Biochemist: The target is toxin YoeB from Cytophagales.

Target sequence: MAKKVRWTTIAINDRVAIYKYWLLRNQSDHFPEKLEQLFEKSAFLISIFPKIGAQTNYRNVYSKVVREYKIFYRITEDEIQILRVWDSRRNPDSLAL

Starting nanobody: QVQLQESGGGLVQAGGSLRLSCTTSGRITDNYIFSWFRQAPGEEREFVGAIDRKDGETYYADSVKGRFTISRDNAKNTFYLQMNSLKTEDTAVYYCAALEIRGYRVAPGSRPYWGQGTQVTVSS

Folding the sequences together gives this model.
Amino acid sequence: MAKKVRWTTIAINDRVAIYKYWLLRNQSDHFPEKLEQLFEKSAFLISIFPKIGAQTNYRNVYSKVVREYKIFYRITEDEIQILRVWDSRRNPDSLAL
Amino acid sequence: QVQLQESGGGLVQAGGSLRLSCTTSGRITDNYIFSWFRQAPGEEREFVGAIDRKDGETYYADSVKGRFTISRDNAKNTFYLQMNSLKTEDTAVYYCAALEIRGYRVAPGSRPYWGQGTQVTVSS
Repeated sequence: MAKKVRWTTIAINDRVAIYKYWLLRNQSDHFPEKLEQLFEKSAFLISIFPKIGAQTNYRNVYSKVVREYKIFYRITEDEIQILRVWDSRRNPDSLAL
Repeated sequence: QVQLQESGGGLVQAGGSLRLSCTTSGRITDNYIFSWFRQAPGEEREFVGAIDRKDGETYYADSVKGRFTISRDNAKNTFYLQMNSLKTEDTAVYYCAALEIRGYRVAPGSRPYWGQGTQVTVSS
């Protein structure tokens, strides 16, 4: 059974920032719309396969690669919490969960 | 309804390879995710990997990445788990499963279909 997925405010803001970056860079919504579909597909996959991602050093926190980004999420008893959508090329030490 | 049957399990030495098959029958559309799970005695069923039937995209648990490969043959209604570099900790009953989706959502009222399982035993 699929777990409920909840996007934190921070993760939503990550998606908005990524969308705006690509929209302005490409002067087209084609790629940012595609990327949004990939984020939604990833959230769905996580909801049915919570352990599809790699375990992080934080207990119950996992990451799943989506193109050049990582989705960080926490598995709880009741739900999946999407914590960040992070550019995997950035220094991981600057990541705050 | 959809039925699934695993085959190809058996005994294999560590470092060896084994290929599991899952043959599906019934009303199969492109709107399914096929998956492999495994369960060792006394443990919860563990996700191994999955394949989207429509586009062939594959997903793997971290513990099996680089060693296991999922593939499909839609004409034969079969999907596969190729297991290489097997370890004793891969010993488990392996199950295949199918889940109907609608877009990127579980279809309303749908539940996974499960096979009966096939034993894989990896000896040292």

The structures and effects discussed here are all computed predictions, untested by experiment.

The first trial is Y104L, in the nanobody's CDR3, numbering sequentially along each chain. What happens?

Structural biologist: Predicted affinity is essentially unchanged, so the starting design stays. Tyr104 rests against the target's Lys41 and Phe44. Leucine keeps both contacts and also reaches Glu40, while the binder's Tyr59 loses its hydrogen bond to Lys41. An aromatic ring seems dispensable at 104.

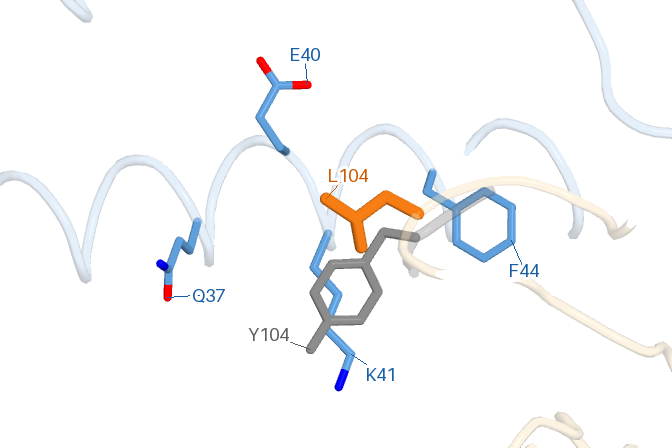
Y104L, with the old side chain in gray, the new one in orange, and target residues Gln37, Glu40, Lys41 and Phe44 in blue. Here and below, any dashes link polar atoms that lie close in one sampled model; the discussion ignores those that don't recur across predictions.

Biochemist: What about P112F, further along CDR3?

Structural biologist: It is expected to enhance affinity greatly, and this becomes the best design so far. Pro112 makes no consistent contact with the target, whereas phenylalanine settles against the target's Phe49. That ring already meets the binder's Ile33, Ser35, Phe37, Phe47 and Ala50, so the new side chain probably extends a largely hydrophobic pocket around it.

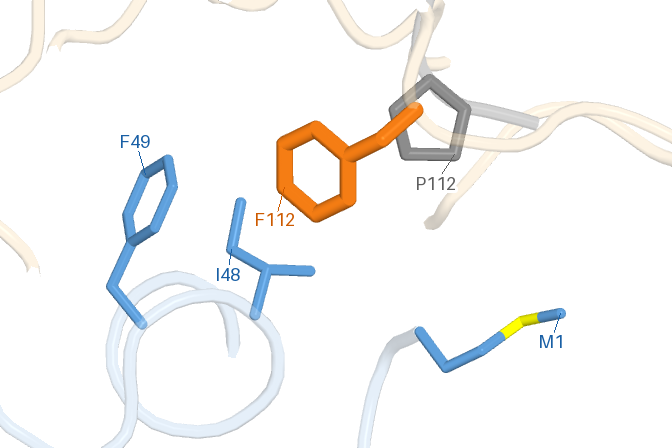
P112F beside target residues Met1, Ile48 and Phe49.

Biochemist: With Phe112 carried forward, what does Y59L in CDR2 do?

Structural biologist: Predicted affinity decreases sharply. Tyr59 hydrogen-bonds to the target's Lys41 and lies against its Leu45 and Ile52. With leucine, no reliable binding arrangement emerges. Leucine is shorter and has no hydroxyl, so it probably cannot span that mixed polar and nonpolar surface.

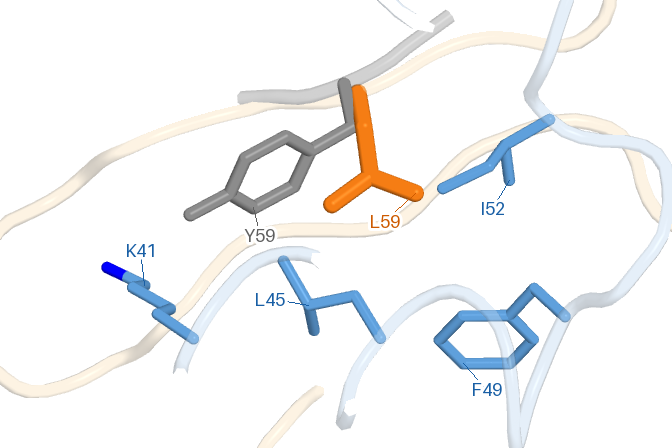
Y59L with target residues Lys41, Leu45, Phe49 and Ile52.

Biochemist: And I101P, in CDR3?

Structural biologist: That mutation is expected to reduce affinity severely. Ile101 sits against the target's Phe44, and the proline variant cannot be placed on the target with any certainty. Proline offers less hydrophobic reach and restricts the backbone, so it may both uncover Phe44 and distort the loop.

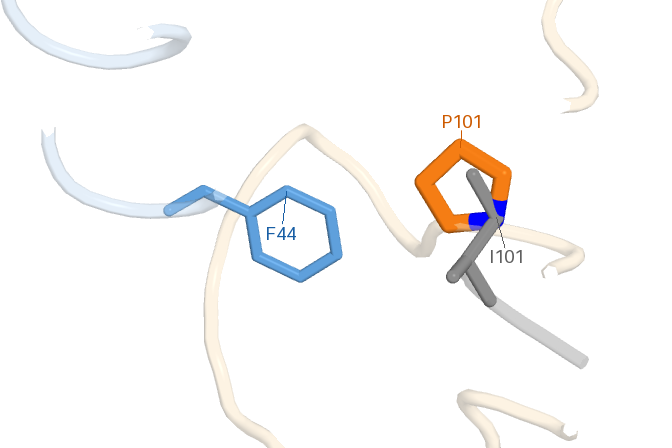
I101P next to the target's Phe44.

Biochemist: Back at position 112, how does F112L fare?

Structural biologist: There is a large decrease in predicted affinity. Phe112 lies against the target's Phe49, but leucine leaves the complex poorly defined. Hydrophobicity alone appears insufficient: compared with both proline and leucine, a broad aromatic ring seems the better partner for Phe49.

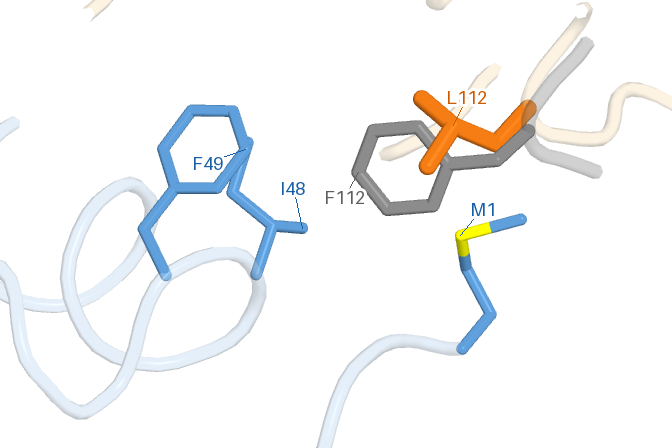
F112L with target residues Met1, Ile48 and Phe49.

Biochemist: What comes of S35L, in CDR1?

Structural biologist: Predicted affinity decreases steeply. The small Ser35 sits right against the target's Phe49, and the leucine variant finds no convincing fit. A greasier neighbor might seem to suit an aromatic ring, but here it probably takes up space the ring needs.

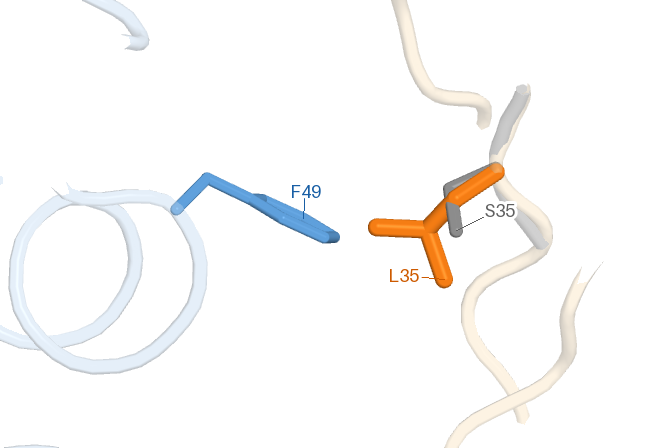
S35L laid onto the earlier design's pose, with the target's Phe49.

Biochemist: What does Y104F do?

Structural biologist: It leaves predicted affinity about where it was, and tyrosine stays. In the best design so far, Tyr104 contacts the target's Glu40, Lys41 and Phe44, and phenylalanine does the same. The hydroxyl apparently contributes little.

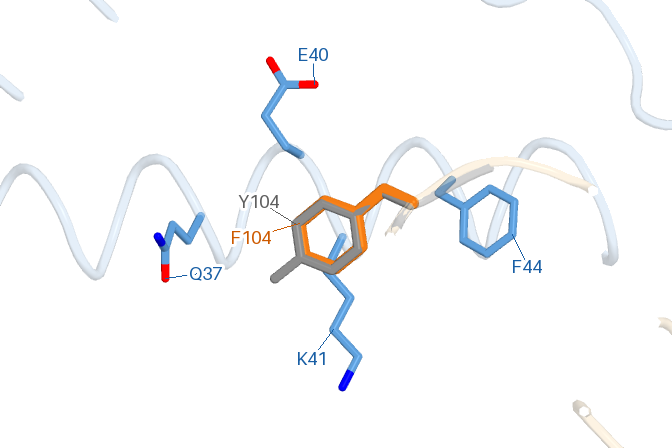
Y104F among target residues Gln37, Glu40, Lys41 and Phe44.

Biochemist: And histidine there, Y104H?

Structural biologist: Again, no appreciable change in affinity is expected, so it is not adopted. Histidine gives up the contact with the target's Glu40 but keeps Lys41 and Phe44. A smaller, more polar ring seems to cover enough of this patch.

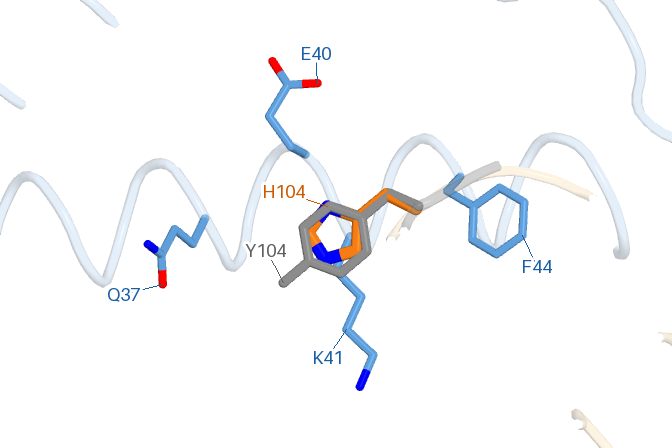
Y104H with target residues Gln37, Glu40, Lys41 and Phe44.

Biochemist: How does the trial of A50D, in CDR2, turn out?

Structural biologist: The mutation is expected to reduce affinity drastically. The methyl group of Ala50 meets the target's Phe49, and with aspartate there is no dependable model of the complex. Burying a carboxylate beside that ring would strip away its water without compensation, which is a likely cause.

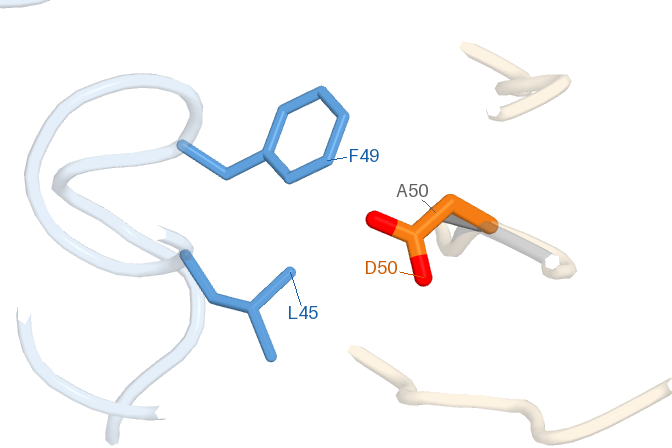
A50D superimposed on the earlier design's pose, with target residues Leu45 and Phe49.

Biochemist: What about V106F, in CDR3?

Structural biologist: Predicted affinity decreases by a wide margin. Val106 only grazes the target's Ala2, Phe44 and Ile48, and phenylalanine leaves the binding mode uncertain. Light contact need not mean spare room: the ring may crowd the target or disturb the loop's shape.

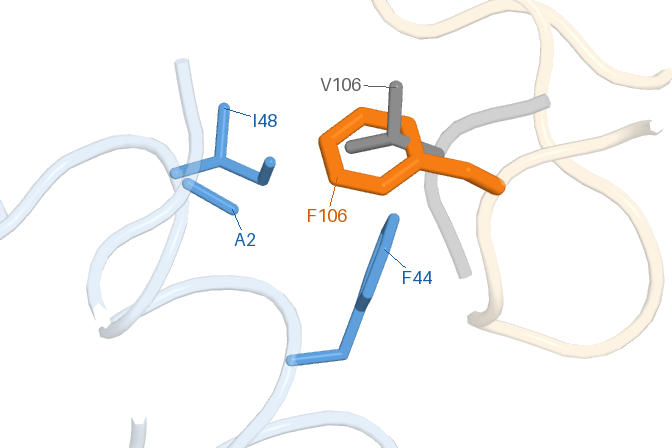
V106F near target residues Ala2, Phe44 and Ile48.

Biochemist: And at the neighboring position, R105L?

Structural biologist: It is expected to reduce affinity. Arginine and leucine both just brush the target's Phe44, so the contacts do not explain the loss. Arg105 stays.

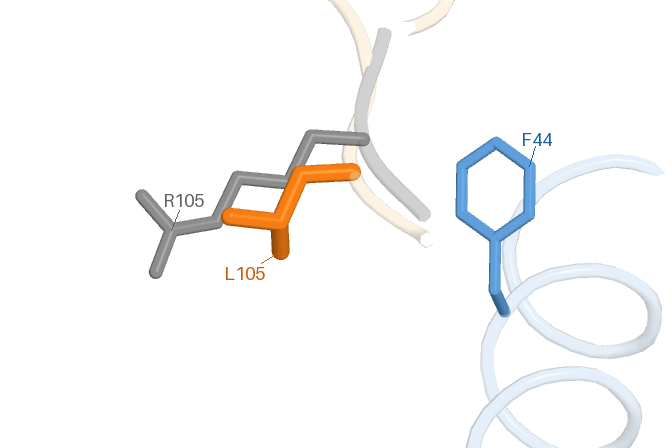
R105L beside the target's Phe44.

Biochemist: What happens with A50Y?

Structural biologist: Predicted affinity decreases greatly. Where alanine fits against the target's Phe49, tyrosine yields no trustworthy placement, probably because it is too bulky. Taken with the aspartate result, this suggests that position 50 needs to be both small and nonpolar.

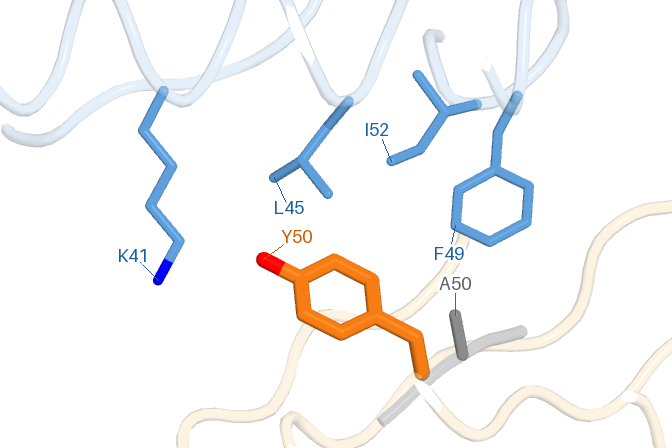
A50Y with target residues Lys41, Leu45, Phe49 and Ile52.

Biochemist: How about S110N, in CDR3?

Structural biologist: Here predicted affinity decreases. Neither serine nor asparagine makes lasting contact with the target. Elsewhere, the binder's Tyr59 picks up a contact with the target's Lys64, but that does not account for the decline. An indirect effect on the loop is possible.

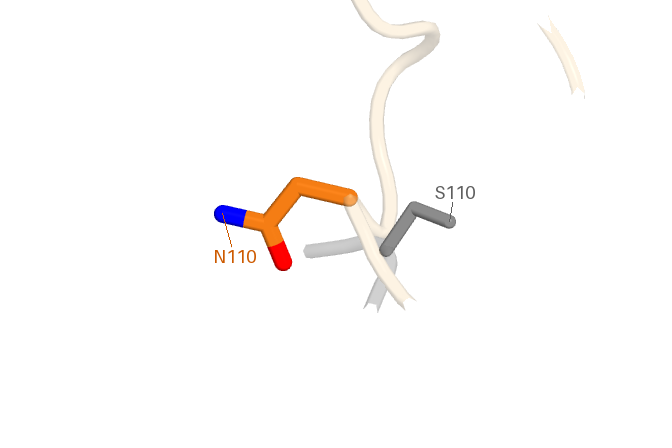
S110N, with no target residue close enough to be drawn.

Biochemist: What does a positive charge at 104 do, with Y104R?

Structural biologist: That is expected to reduce affinity strongly. Tyrosine lies along the target's Glu40, Lys41 and Phe44, while the arginine variant has no well-defined bound position. Although arginine could in principle pair with Glu40, its charge may be unwelcome beside Lys41 and the nonpolar Phe44. The replacements tolerated here are all mostly or wholly uncharged.

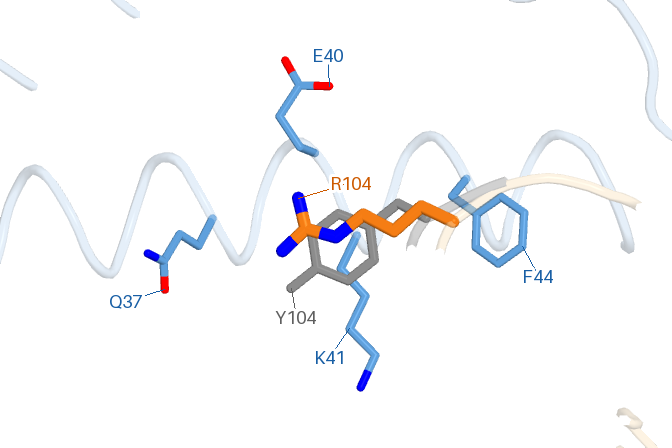
Y104R among target residues Gln37, Glu40, Lys41 and Phe44.

Biochemist: And removing that side chain, with Y104G?

Structural biologist: Predicted affinity decreases. Glycine loses the contacts with the target's Glu40 and Lys41 and scarcely reaches Phe44. Some bulk therefore seems useful, whether aromatic or aliphatic, and glycine may also loosen the loop.

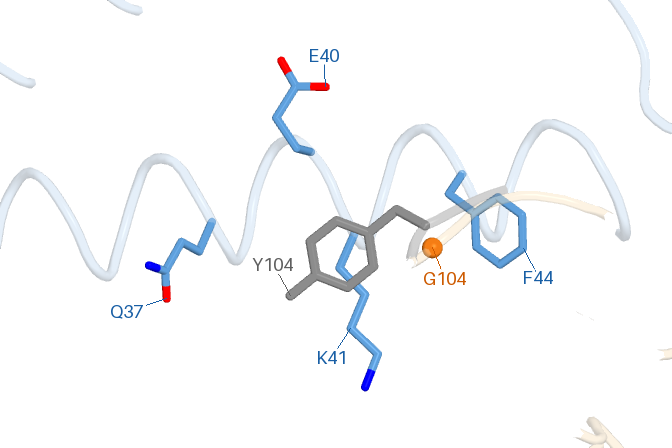
Y104G with target residues Gln37, Glu40, Lys41 and Phe44.

Biochemist: What is the result for V106Y?

Structural biologist: A steep decrease in predicted affinity. Valine's glancing contacts with the target's Ala2, Phe44 and Ile48 give way to a complex that cannot be modelled reliably. Tyrosine behaves like phenylalanine, which points to the ring's bulk more than its hydroxyl.

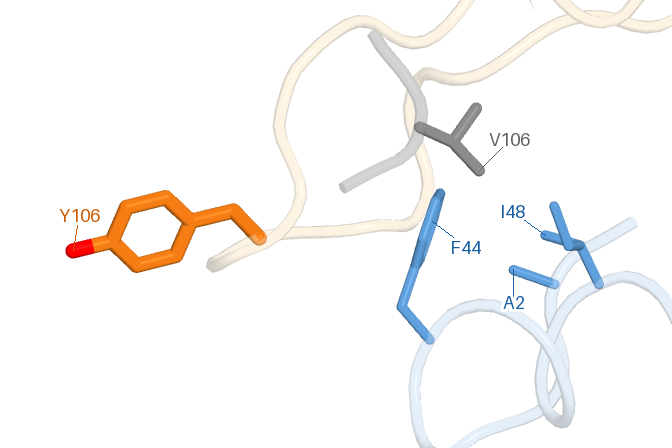
V106Y laid onto the earlier design's pose, with target residues Ala2, Phe44 and Ile48.

Biochemist: And V106W?

Structural biologist: It too is expected to reduce affinity severely. Valine skims those same target residues, and tryptophan gives no credible binding geometry. All three aromatic replacements fare alike, suggesting that this position needs a compact side chain.

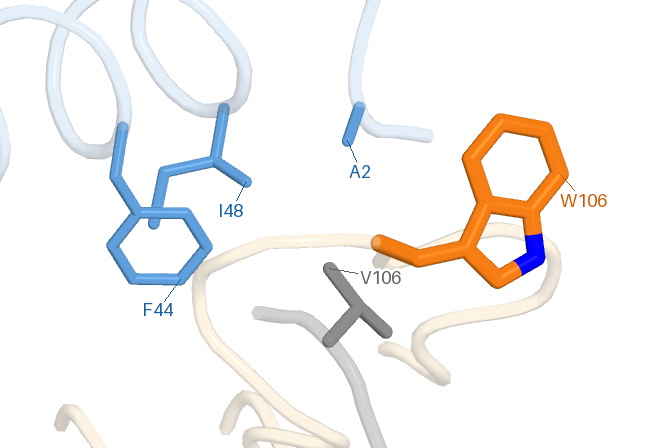
V106W superimposed on the earlier design's pose, with target residues Ala2, Phe44 and Ile48.

Biochemist: What does D52L do, in CDR2?

Structural biologist: Predicted affinity increases, so Leu52 joins Phe112 in the best design so far. Asp52 forms a salt bridge with the target's Lys41 in the starting design, but with Phe112 present it makes only faint contact with that lysine. Leucine's contact is faint too, and the binder's Asp55 loses its own salt bridge to Lys41. These contacts do not explain the gain. One possibility is that leucine avoids the cost of holding a poorly paired charge near the interface.

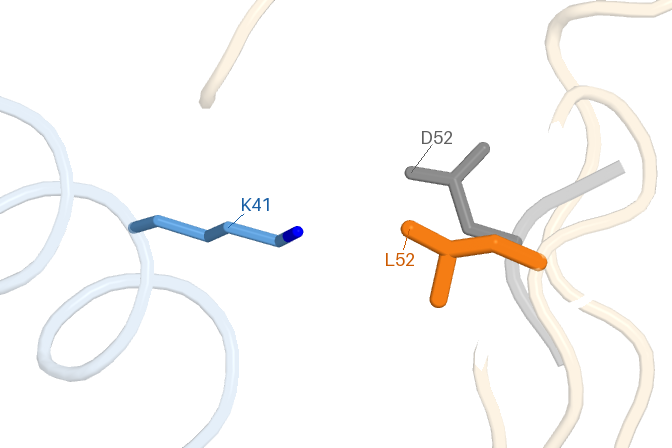
D52L next to the target's Lys41.

Biochemist: On that design, how does R111S in CDR3 fare?

Structural biologist: Predicted affinity holds about steady, and Arg111 is retained. Both arginine and serine make only marginal contact with the target's Met1, consistent with a position that contributes little to the interface.

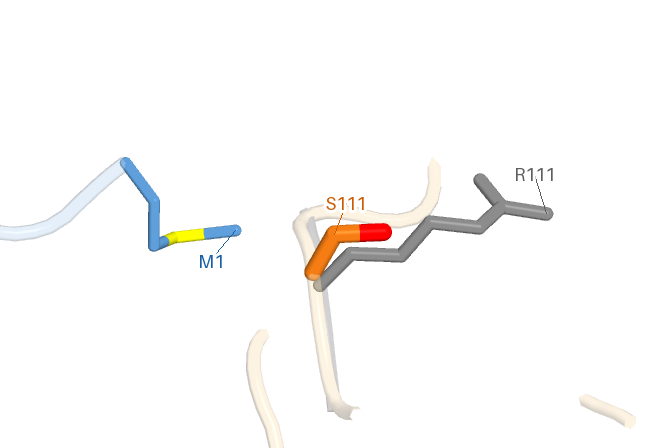
R111S near the target's Met1.

Biochemist: Which design comes out best overall?

Structural biologist: The one carrying P112F and D52L. Its predicted affinity is far higher than that of the starting nanobody, though the modelled interface is only moderately certain.

Final sequence: QVQLQESGGGLVQAGGSLRLSCTTSGRITDNYIFSWFRQAPGEEREFVGAILRKDGETYYADSVKGRFTISRDNAKNTFYLQMNSLKTEDTAVYYCAALEIRGYRVAPGSRFYWGQGTQVTVSS

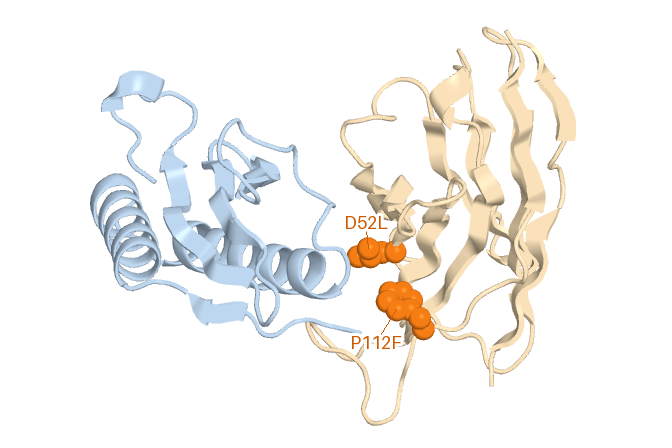
The whole final complex, with the target in pale blue, the binder in pale orange, and the side chains introduced by D52L and P112F as orange spheres.

Biochemist: So what does this target want from a binder?

Structural biologist: Above all, the predictions favor a close-fitting pocket around the target's loop residue Phe49. The binder supplies aromatic rings at 37, 47 and 112, isoleucine at 33, and small side chains at 35 and 50. Beside that pocket, they favor tyrosine at 59, which in the final design lies against the target's Leu45, Ile52 and Lys64.

On the target's helix, Phe44 is covered by the binder's Ile101 and Tyr104, and Ile48 by its Leu99. Position 104 accepts leucine, phenylalanine or histidine about as well as tyrosine. Near the target's Lys41, leucine is favored over aspartate at binder position 52, and the binder's Glu57 provides the salt bridge in the final model.

The predictions argue against extra bulk at 35 or 50, a negative charge at 50, leucine at 59 or 112, proline at 101, arginine or glycine at 104, and aromatic rings at 106. They also favor keeping the binder's Arg105 and Ser110, even though these make little or no contact with the target.